# Reshaping a nanobody against a Bacteroides OST-HTH/LOTUS protein

The target is an OST-HTH/LOTUS domain-containing protein from Bacteroides, or possibly one domain of it.

Target sequence: MNEKPKIKVKLEGGESPDSILSKEAHIFDEAFAFYEKESVTLAELGFILKKIHPRYKPRRYGCKTLRAVYEKLDKYEIMEEASGAAVRRKHCDEVDKLPVADE

Starting nanobody, numbered sequentially along the chain: QVQLQESGGGLVQAGGSLRLSCAASGYTGTFVRSGWYRQAPGKEREFVAAIISSGVTNYADSVKGRFTISRDNAKNTVYLQMNSLKPEDTAVYYCAALRSYSYKPDYWGQGTQVTVSS

The two are predicted to dock like this:
């Protein structure tokens, strides 16, 4: 018996969870940047997010967990480490380079 | 291009206070993180304080309770208020800012000397 595909949840009113995440991604960038290290555990990110944005909710972005939120952010990847799942920035120099940033 | 300029360093007696400023030019957005680092003679550069775009701050243990970082977005300037200064605080202080999603600062100032005499 084959597993059925999951049904995606969308917000009515023309704004998708992915669109909202794109507009609000900076809060997750702030959380990552707080620690000044290459790899930050999901536990560390959750801790600082509650300090910065105590009312954030993964479900606003169509996600049940913080892990799922970072999985949707293309600039990050999740690594399994001895201390637990961690987030690091993808090694992609093109993303950091903004060739037309003077407008 | 982005430039950071520190000011406010100088000579002060132990127990005194100084306020450092870091003015940014060439960038109209908000840095993801702005911070202060210091380097004493013969030592490696060390973290002092940072403020992220939401306003949350972080401090090295050696300066907690004595130093305060703050930001004025209208002036595009970050401050470090240094109280109860000790001779061990003597160093060149550098302003640094992170614009991208990396973990290392993108921009550094030239540094300002702070000297605390006994």
């Amino acid at each position: 018996m084959n597993e059925k595909p999951k049904i995606k949840v969308k917000l009515e009113g023309g704004e998708s969870p992915d669109s909202i995440l794109s507009k609000e991604a900076h809060i997750f960038d702030e959380a990552f940047a707080f620690y000044e290290k290459e790899s930050v555990t999901l536990a560390e990110l959750g801790f600082i997010l509650k300090k910065i944005h105590p009312r954030y909710k993964p479900r606003r972005y169509g996600c049940k967990t913080l892990r799922a939120v970072y999985e949707k952010l293309d600039k990050y990847e999740i690594m399994e480490e001895a201390s637990g799942a961690a987030v690091r920035r993808k090694h992609c120099d093109e993303v950091d380079k903004l060739p037309v940033a003077d407008e | 291009q982005v430039q950071l300029q520190e000011s406010g360093g100088g000579l002060v007696q132990a127990g005194g206070s100084l306020r450092l400023s870091c003015a940014a030019s060439g960038y109209t957005g908000t840095f993801v993180r702005s911070g202060w680092y210091r380097q004493a003679p013969g030592k490696e550069r060390e973290f002092v304080a940072a403020i992220i775009s939401s306003g949350v701050t972080n401090y090295a243990d050696s300066v907690k309770g004595r130093f305060t970082i703050s930001r004025d977005n209208a002036k595009n300037t970050v401050y470090l208020q240094m109280n109860s200064l000790k001779p061990e605080d003597t160093a060149v202080y550098y302003c640094a800012a992170l614009r991208s999603y990396s973990y290392k600062p993108d921009y550094w100032g030239q540094g300002t000397q702070v000297t605390v005499s006994s």

All structures and binding outcomes here are computer predictions, judged by a model's score for the interface rather than measured.

## 1. I52->Y + S102->N

The starting binder has no reliable pose, so its contacts are unknown. What happens with I52->Y in its CDR2 and S102->N in its CDR3?

Result: The variant is inferior by the score. It has no reliable pose either, and neither swap can be blamed separately.

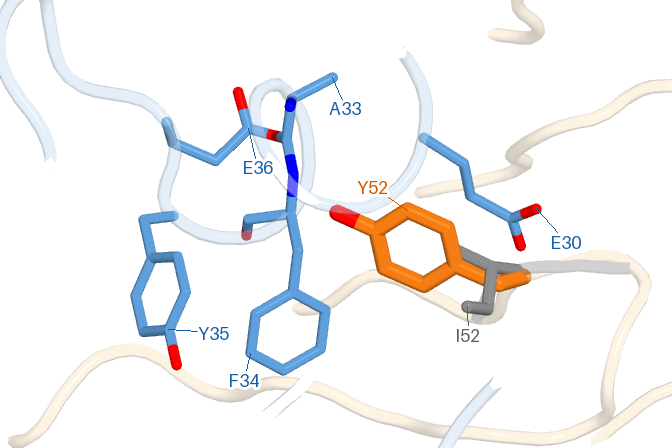
I52->Y near target E30, A33, F34, Y35 and E36, with the old binder laid onto the new pose (old side chain gray, new orange, target residues blue). Throughout, dashed lines are the polar contacts of just the one model drawn; the text counts only contacts that most of the models share.

## 2. V56->Y

Binder V56, in CDR2, has no known partners. Does a larger, aromatic tyrosine help?

Result: The score is about level, and the start remains the incumbent. Y56 does take a defined position against target F34, I48, K51 and I52, hydrogen-bonding to the K51 backbone. Why these contacts bring no gain is unclear.

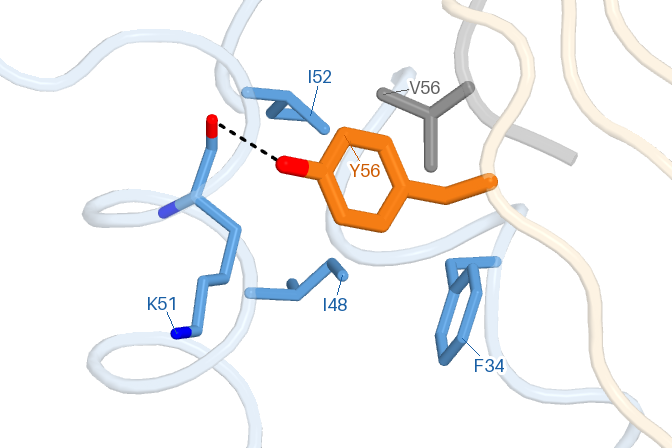
V56->Y beside target F34, I48, K51 and I52.

## 3. S54->W

What if tryptophan replaces the binder's small CDR2 residue S54?

Result: The modelled interaction gets weaker. Bulk may be the trouble, but the pose is too uncertain to tell.

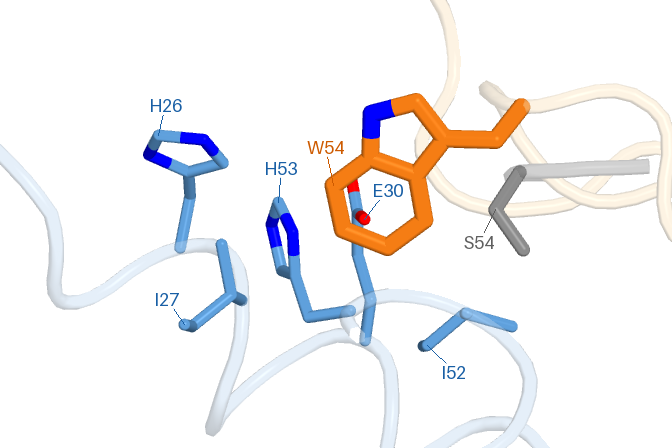
S54->W with target H26, I27, E30, I52 and H53.

## 4. Y103->Q

Can the binder's CDR3 trade the ring of Y103 for a flexible, polar glutamine?

Result: By the score, this variant is inferior. No contacts can be assigned, though a useful packing surface may be lost.

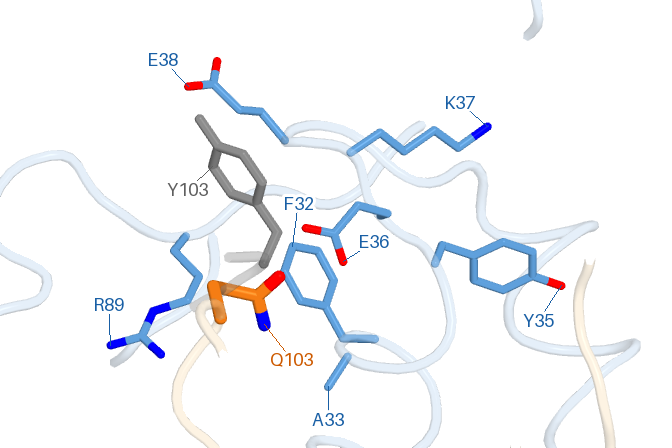
Y103->Q among target F32, K37, E38 and their neighbours.

## 5. R33->Y

How does the binder fare when positively charged R33, in CDR1, becomes a neutral tyrosine?

Result: The swap weakens the modelled interaction. The pose stays unresolved, so it is only an inference that the charge suits this acid-rich target.

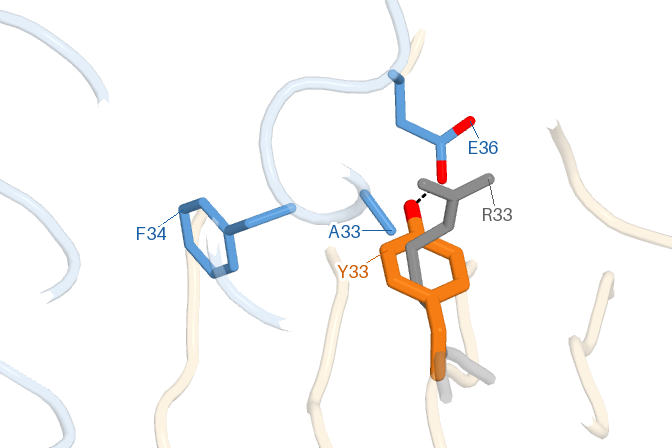
R33->Y near target A33, F34 and E36.

## 6. S100->R + Y101->W

What comes of enlarging two neighbours in the binder's CDR3, S100 to arginine and Y101 to tryptophan?

Result: The score hardly moves, and neither swap is kept. The added charge and bulk leave the binder's placement uncertain.

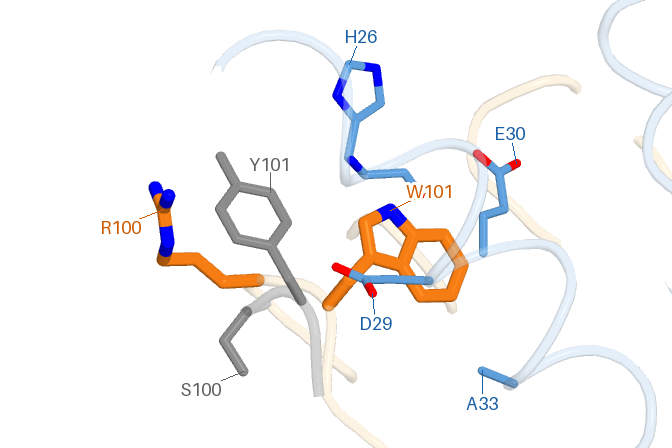
S100->R + Y101->W near target H26, D29, E30 and A33, with the old binder laid onto the new pose.

## 7. T57->E

Does a negative charge in place of the binder's CDR2 residue T57 matter?

Result: The modelled interaction is essentially unchanged, and the incumbent stays. This position may lie away from the target, but no dependable pose confirms that.

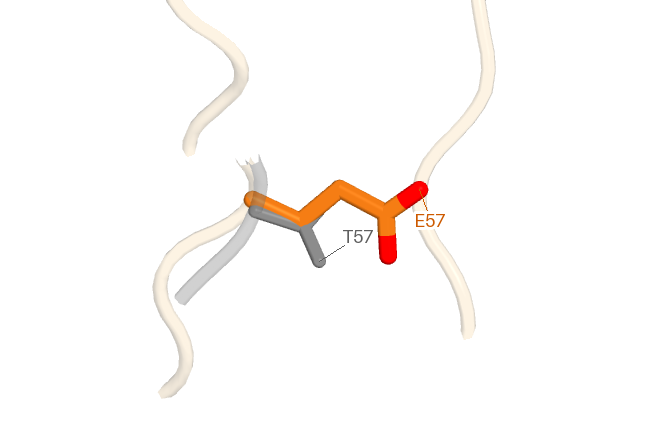
T57->E, with no target residue close enough to draw.

## 8. S53->D + S54->R

What if the binder's adjacent CDR2 serines, S53 and S54, become an oppositely charged pair?

Result: The pair proves inferior by the score. Small polar residues may suit this loop better, although there is no firm pose and the two effects cannot be separated.

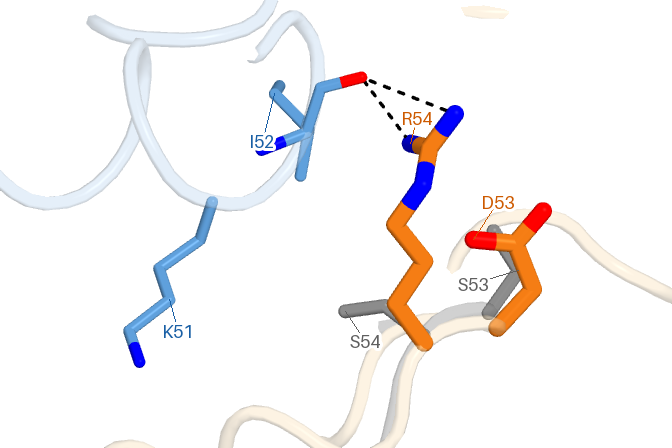
S53->D + S54->R near target K51 and I52, with the old binder laid onto the new pose.

## 9. I52->H

Can a polar histidine ring stand in for the binder's hydrophobic I52?

Result: A weaker modelled interaction follows. Lost hydrophobic packing is a possible cause, with no trustworthy contacts to support it.

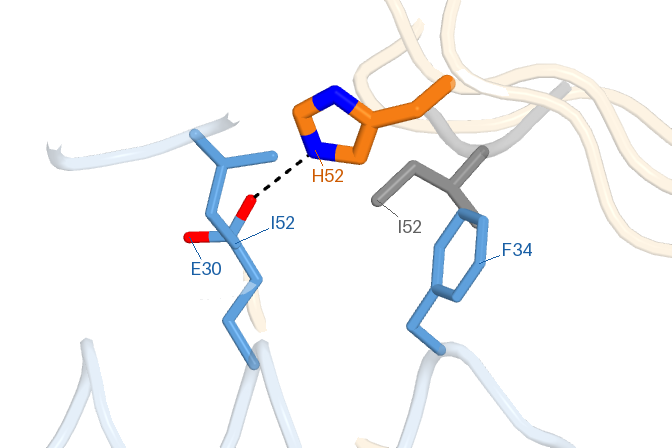
Binder I52->H beside target E30, F34 and I52.

## 10. V56->Y + Y101->G

The incumbent is still the start, with undefined contacts. What does V56->Y in its CDR2 do alongside Y101->G, which removes a CDR3 side chain?

Result: This variant is superior by the score and becomes the incumbent, carrying both swaps forward. Y56 rests against target F34, I48, K51 and I52, while the G101 backbone hydrogen-bonds to target R89. Since V56->Y alone is neutral, Y101->G makes the difference, at least with Y56 present. Glycine's small size and flexibility may let the loop approach R89.

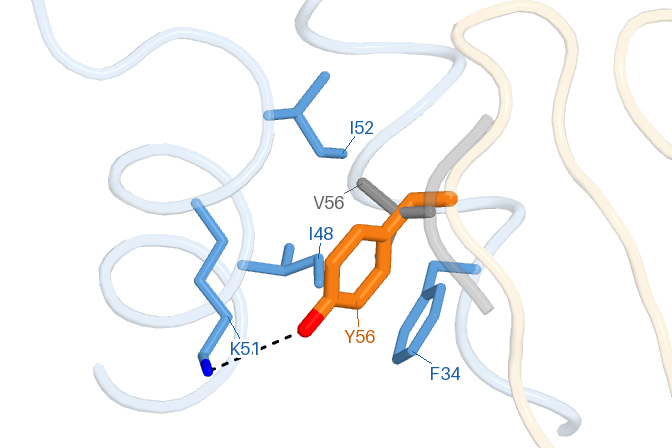
V56->Y with target F34, I48, K51 and I52.

## 11. S54->H

In the new incumbent, the backbone of binder S54 hydrogen-bonds to target E30, on a helix. How does histidine do here?

Result: The modelled interaction weakens. The binder can no longer be placed with confidence, perhaps because the ring crowds the loop's approach to E30.

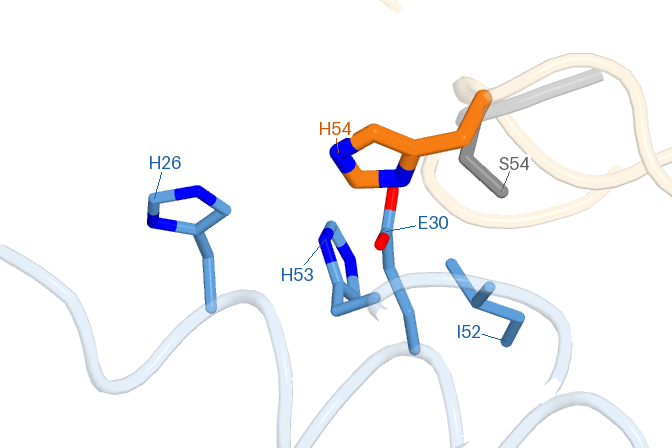
S54->H near target H26, E30, I52 and H53, with the variant laid onto the incumbent's pose.

## 12. S54->R

Binder S54 bonds through its backbone to the acidic target E30. Does a positive arginine suit that setting?

Result: Arginine is inferior to serine by the score. The pose becomes uncertain, suggesting that fit matters more here than complementary charge, in line with the tryptophan and histidine variants.

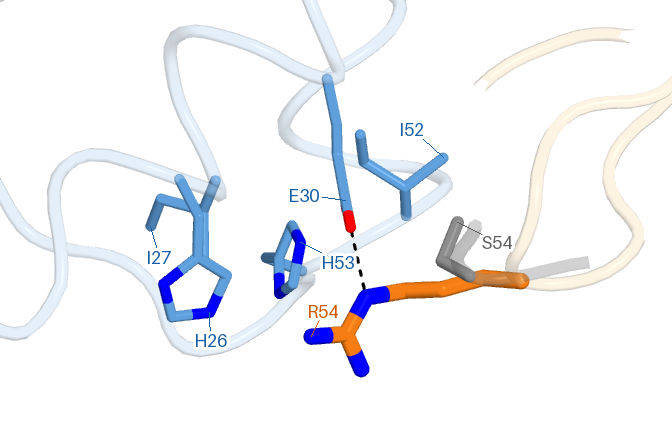
S54->R with target H26, I27, E30, I52 and H53.

## 13. V32->P

Binder V32, in CDR1, only grazes target D29, E30 and A33. What does a rigid proline change?

Result: The modelled interaction gets weaker, and no clear pose remains. Proline restricts the backbone and removes its amide hydrogen, so it may distort the loop even where direct contact is light.

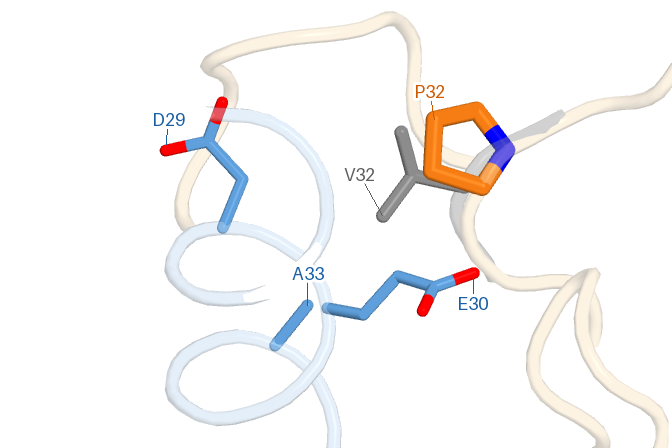
V32->P near target D29, E30 and A33, with the variant laid onto the incumbent's pose.

## 14. I52->Y

Binder I52 lies against target E30, F34 and the target's own I52. What does tyrosine do here, with Y56 and G101 in place?

Result: The modelled interaction gets far stronger, making this the incumbent. Y52 packs against target E30 and F34, no longer against target I52, and the pose shifts. Binder V32 now presses on target D29 and E30, and binder R33 on target E36. In exchange, binder Y56 gives up packing with target F34 and K51, and binder N58 loses a hydrogen bond to the F34 backbone.

The larger ring probably reseats the binder so that CDR1 fits more closely. The same swap belongs to the inferior variant 1, which includes S102->N and lacks Y56 and G101, so its value may depend on the surrounding sequence.

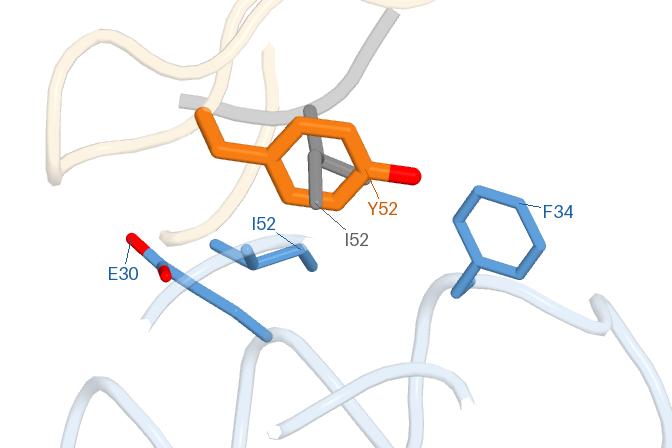
Binder I52->Y beside target E30, F34 and I52.

## 15. L98->I

Binder L98, in CDR3, makes only glancing contact with target A33. Does its isomer isoleucine behave differently?

Result: Superior by the score, this variant takes over as the incumbent. I98 packs against target A33, although binder R33 loses its hydrogen bond to that residue's backbone. Branching nearer the main chain probably fits the small alanine surface better.

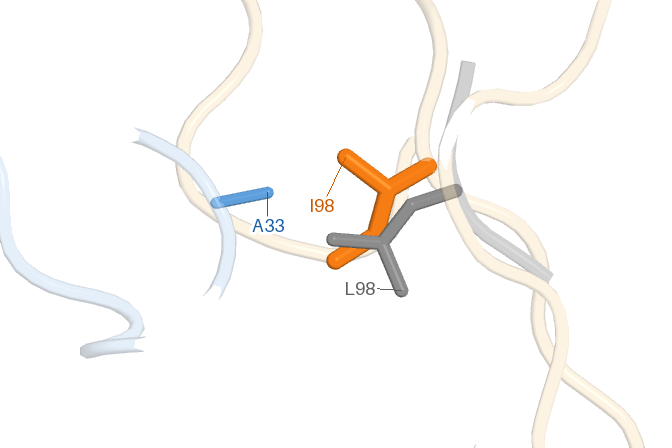
L98->I next to target A33.

## 16. S54->K + G101->E

Binder S54 now hydrogen-bonds to target E30 through both backbone and side chain, and the binder's G101 backbone bonds to target R89. What if each takes a charge opposite to its partner's?

Result: The variant is far inferior by the score, and the incumbent stands. No dependable pose survives. Long side chains may disrupt these close hydrogen bonds despite the complementary charges, but the loss cannot be assigned to either swap alone.

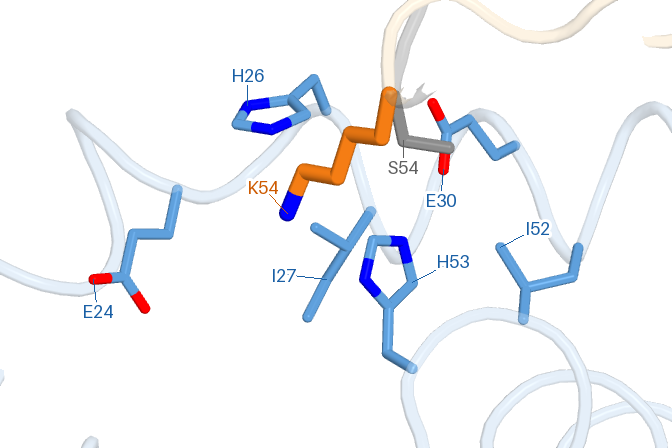
S54->K near target E24, H26, I27, E30, I52 and H53, with the variant laid onto the incumbent's pose.

## What the predictions favor

The best design is variant 15, carrying I52->Y + V56->Y + L98->I + Y101->G. It is far superior to the start by the score, and its interface is confidently predicted.

Final sequence: QVQLQESGGGLVQAGGSLRLSCAASGYTGTFVRSGWYRQAPGKEREFVAAIYSSGYTNYADSVKGRFTISRDNAKNTVYLQMNSLKPEDTAVYYCAAIRSGSYKPDYWGQGTQVTVSS

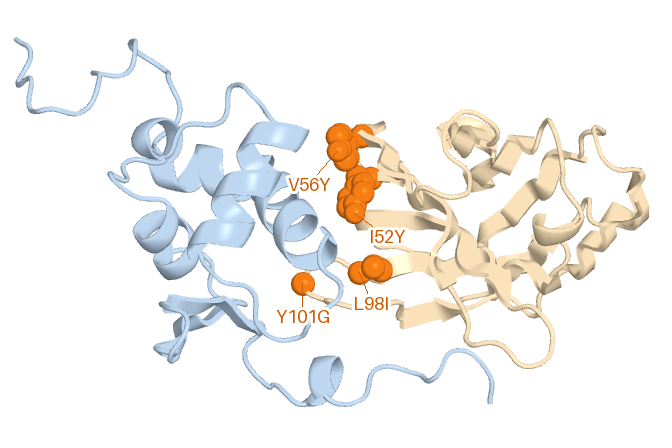
The final complex, with the target pale blue, the binder pale orange and side chains that differ from the start as orange spheres.

Against the target's helices, the predictions favor aromatic and branched hydrophobic side chains: binder Y52 on target E30 and F34, Y56 on target I52, V32 on target D29 and E30, and I98 on target A33.

Small residues are favored for close hydrogen bonding. Binder S53 and S54 hold target E30, S100 bonds to target D29, and the G101 backbone reaches target R89.

At the target's loop, E36 takes a salt bridge from binder R33 and a hydrogen bond from the binder's framework Y37. Binder Y103 covers target K37, E38 and the helical F32. This argues for keeping a positive charge at binder position 33 and a ring at 103.

In the binder, the predictions disfavor bulky side chains at 54, even with a complementary charge, as well as proline at 32 and histidine at 52. They support the tyrosines at 52 and 56 as a set with glycine at 101, since neither brings a gain in the variants that lack it.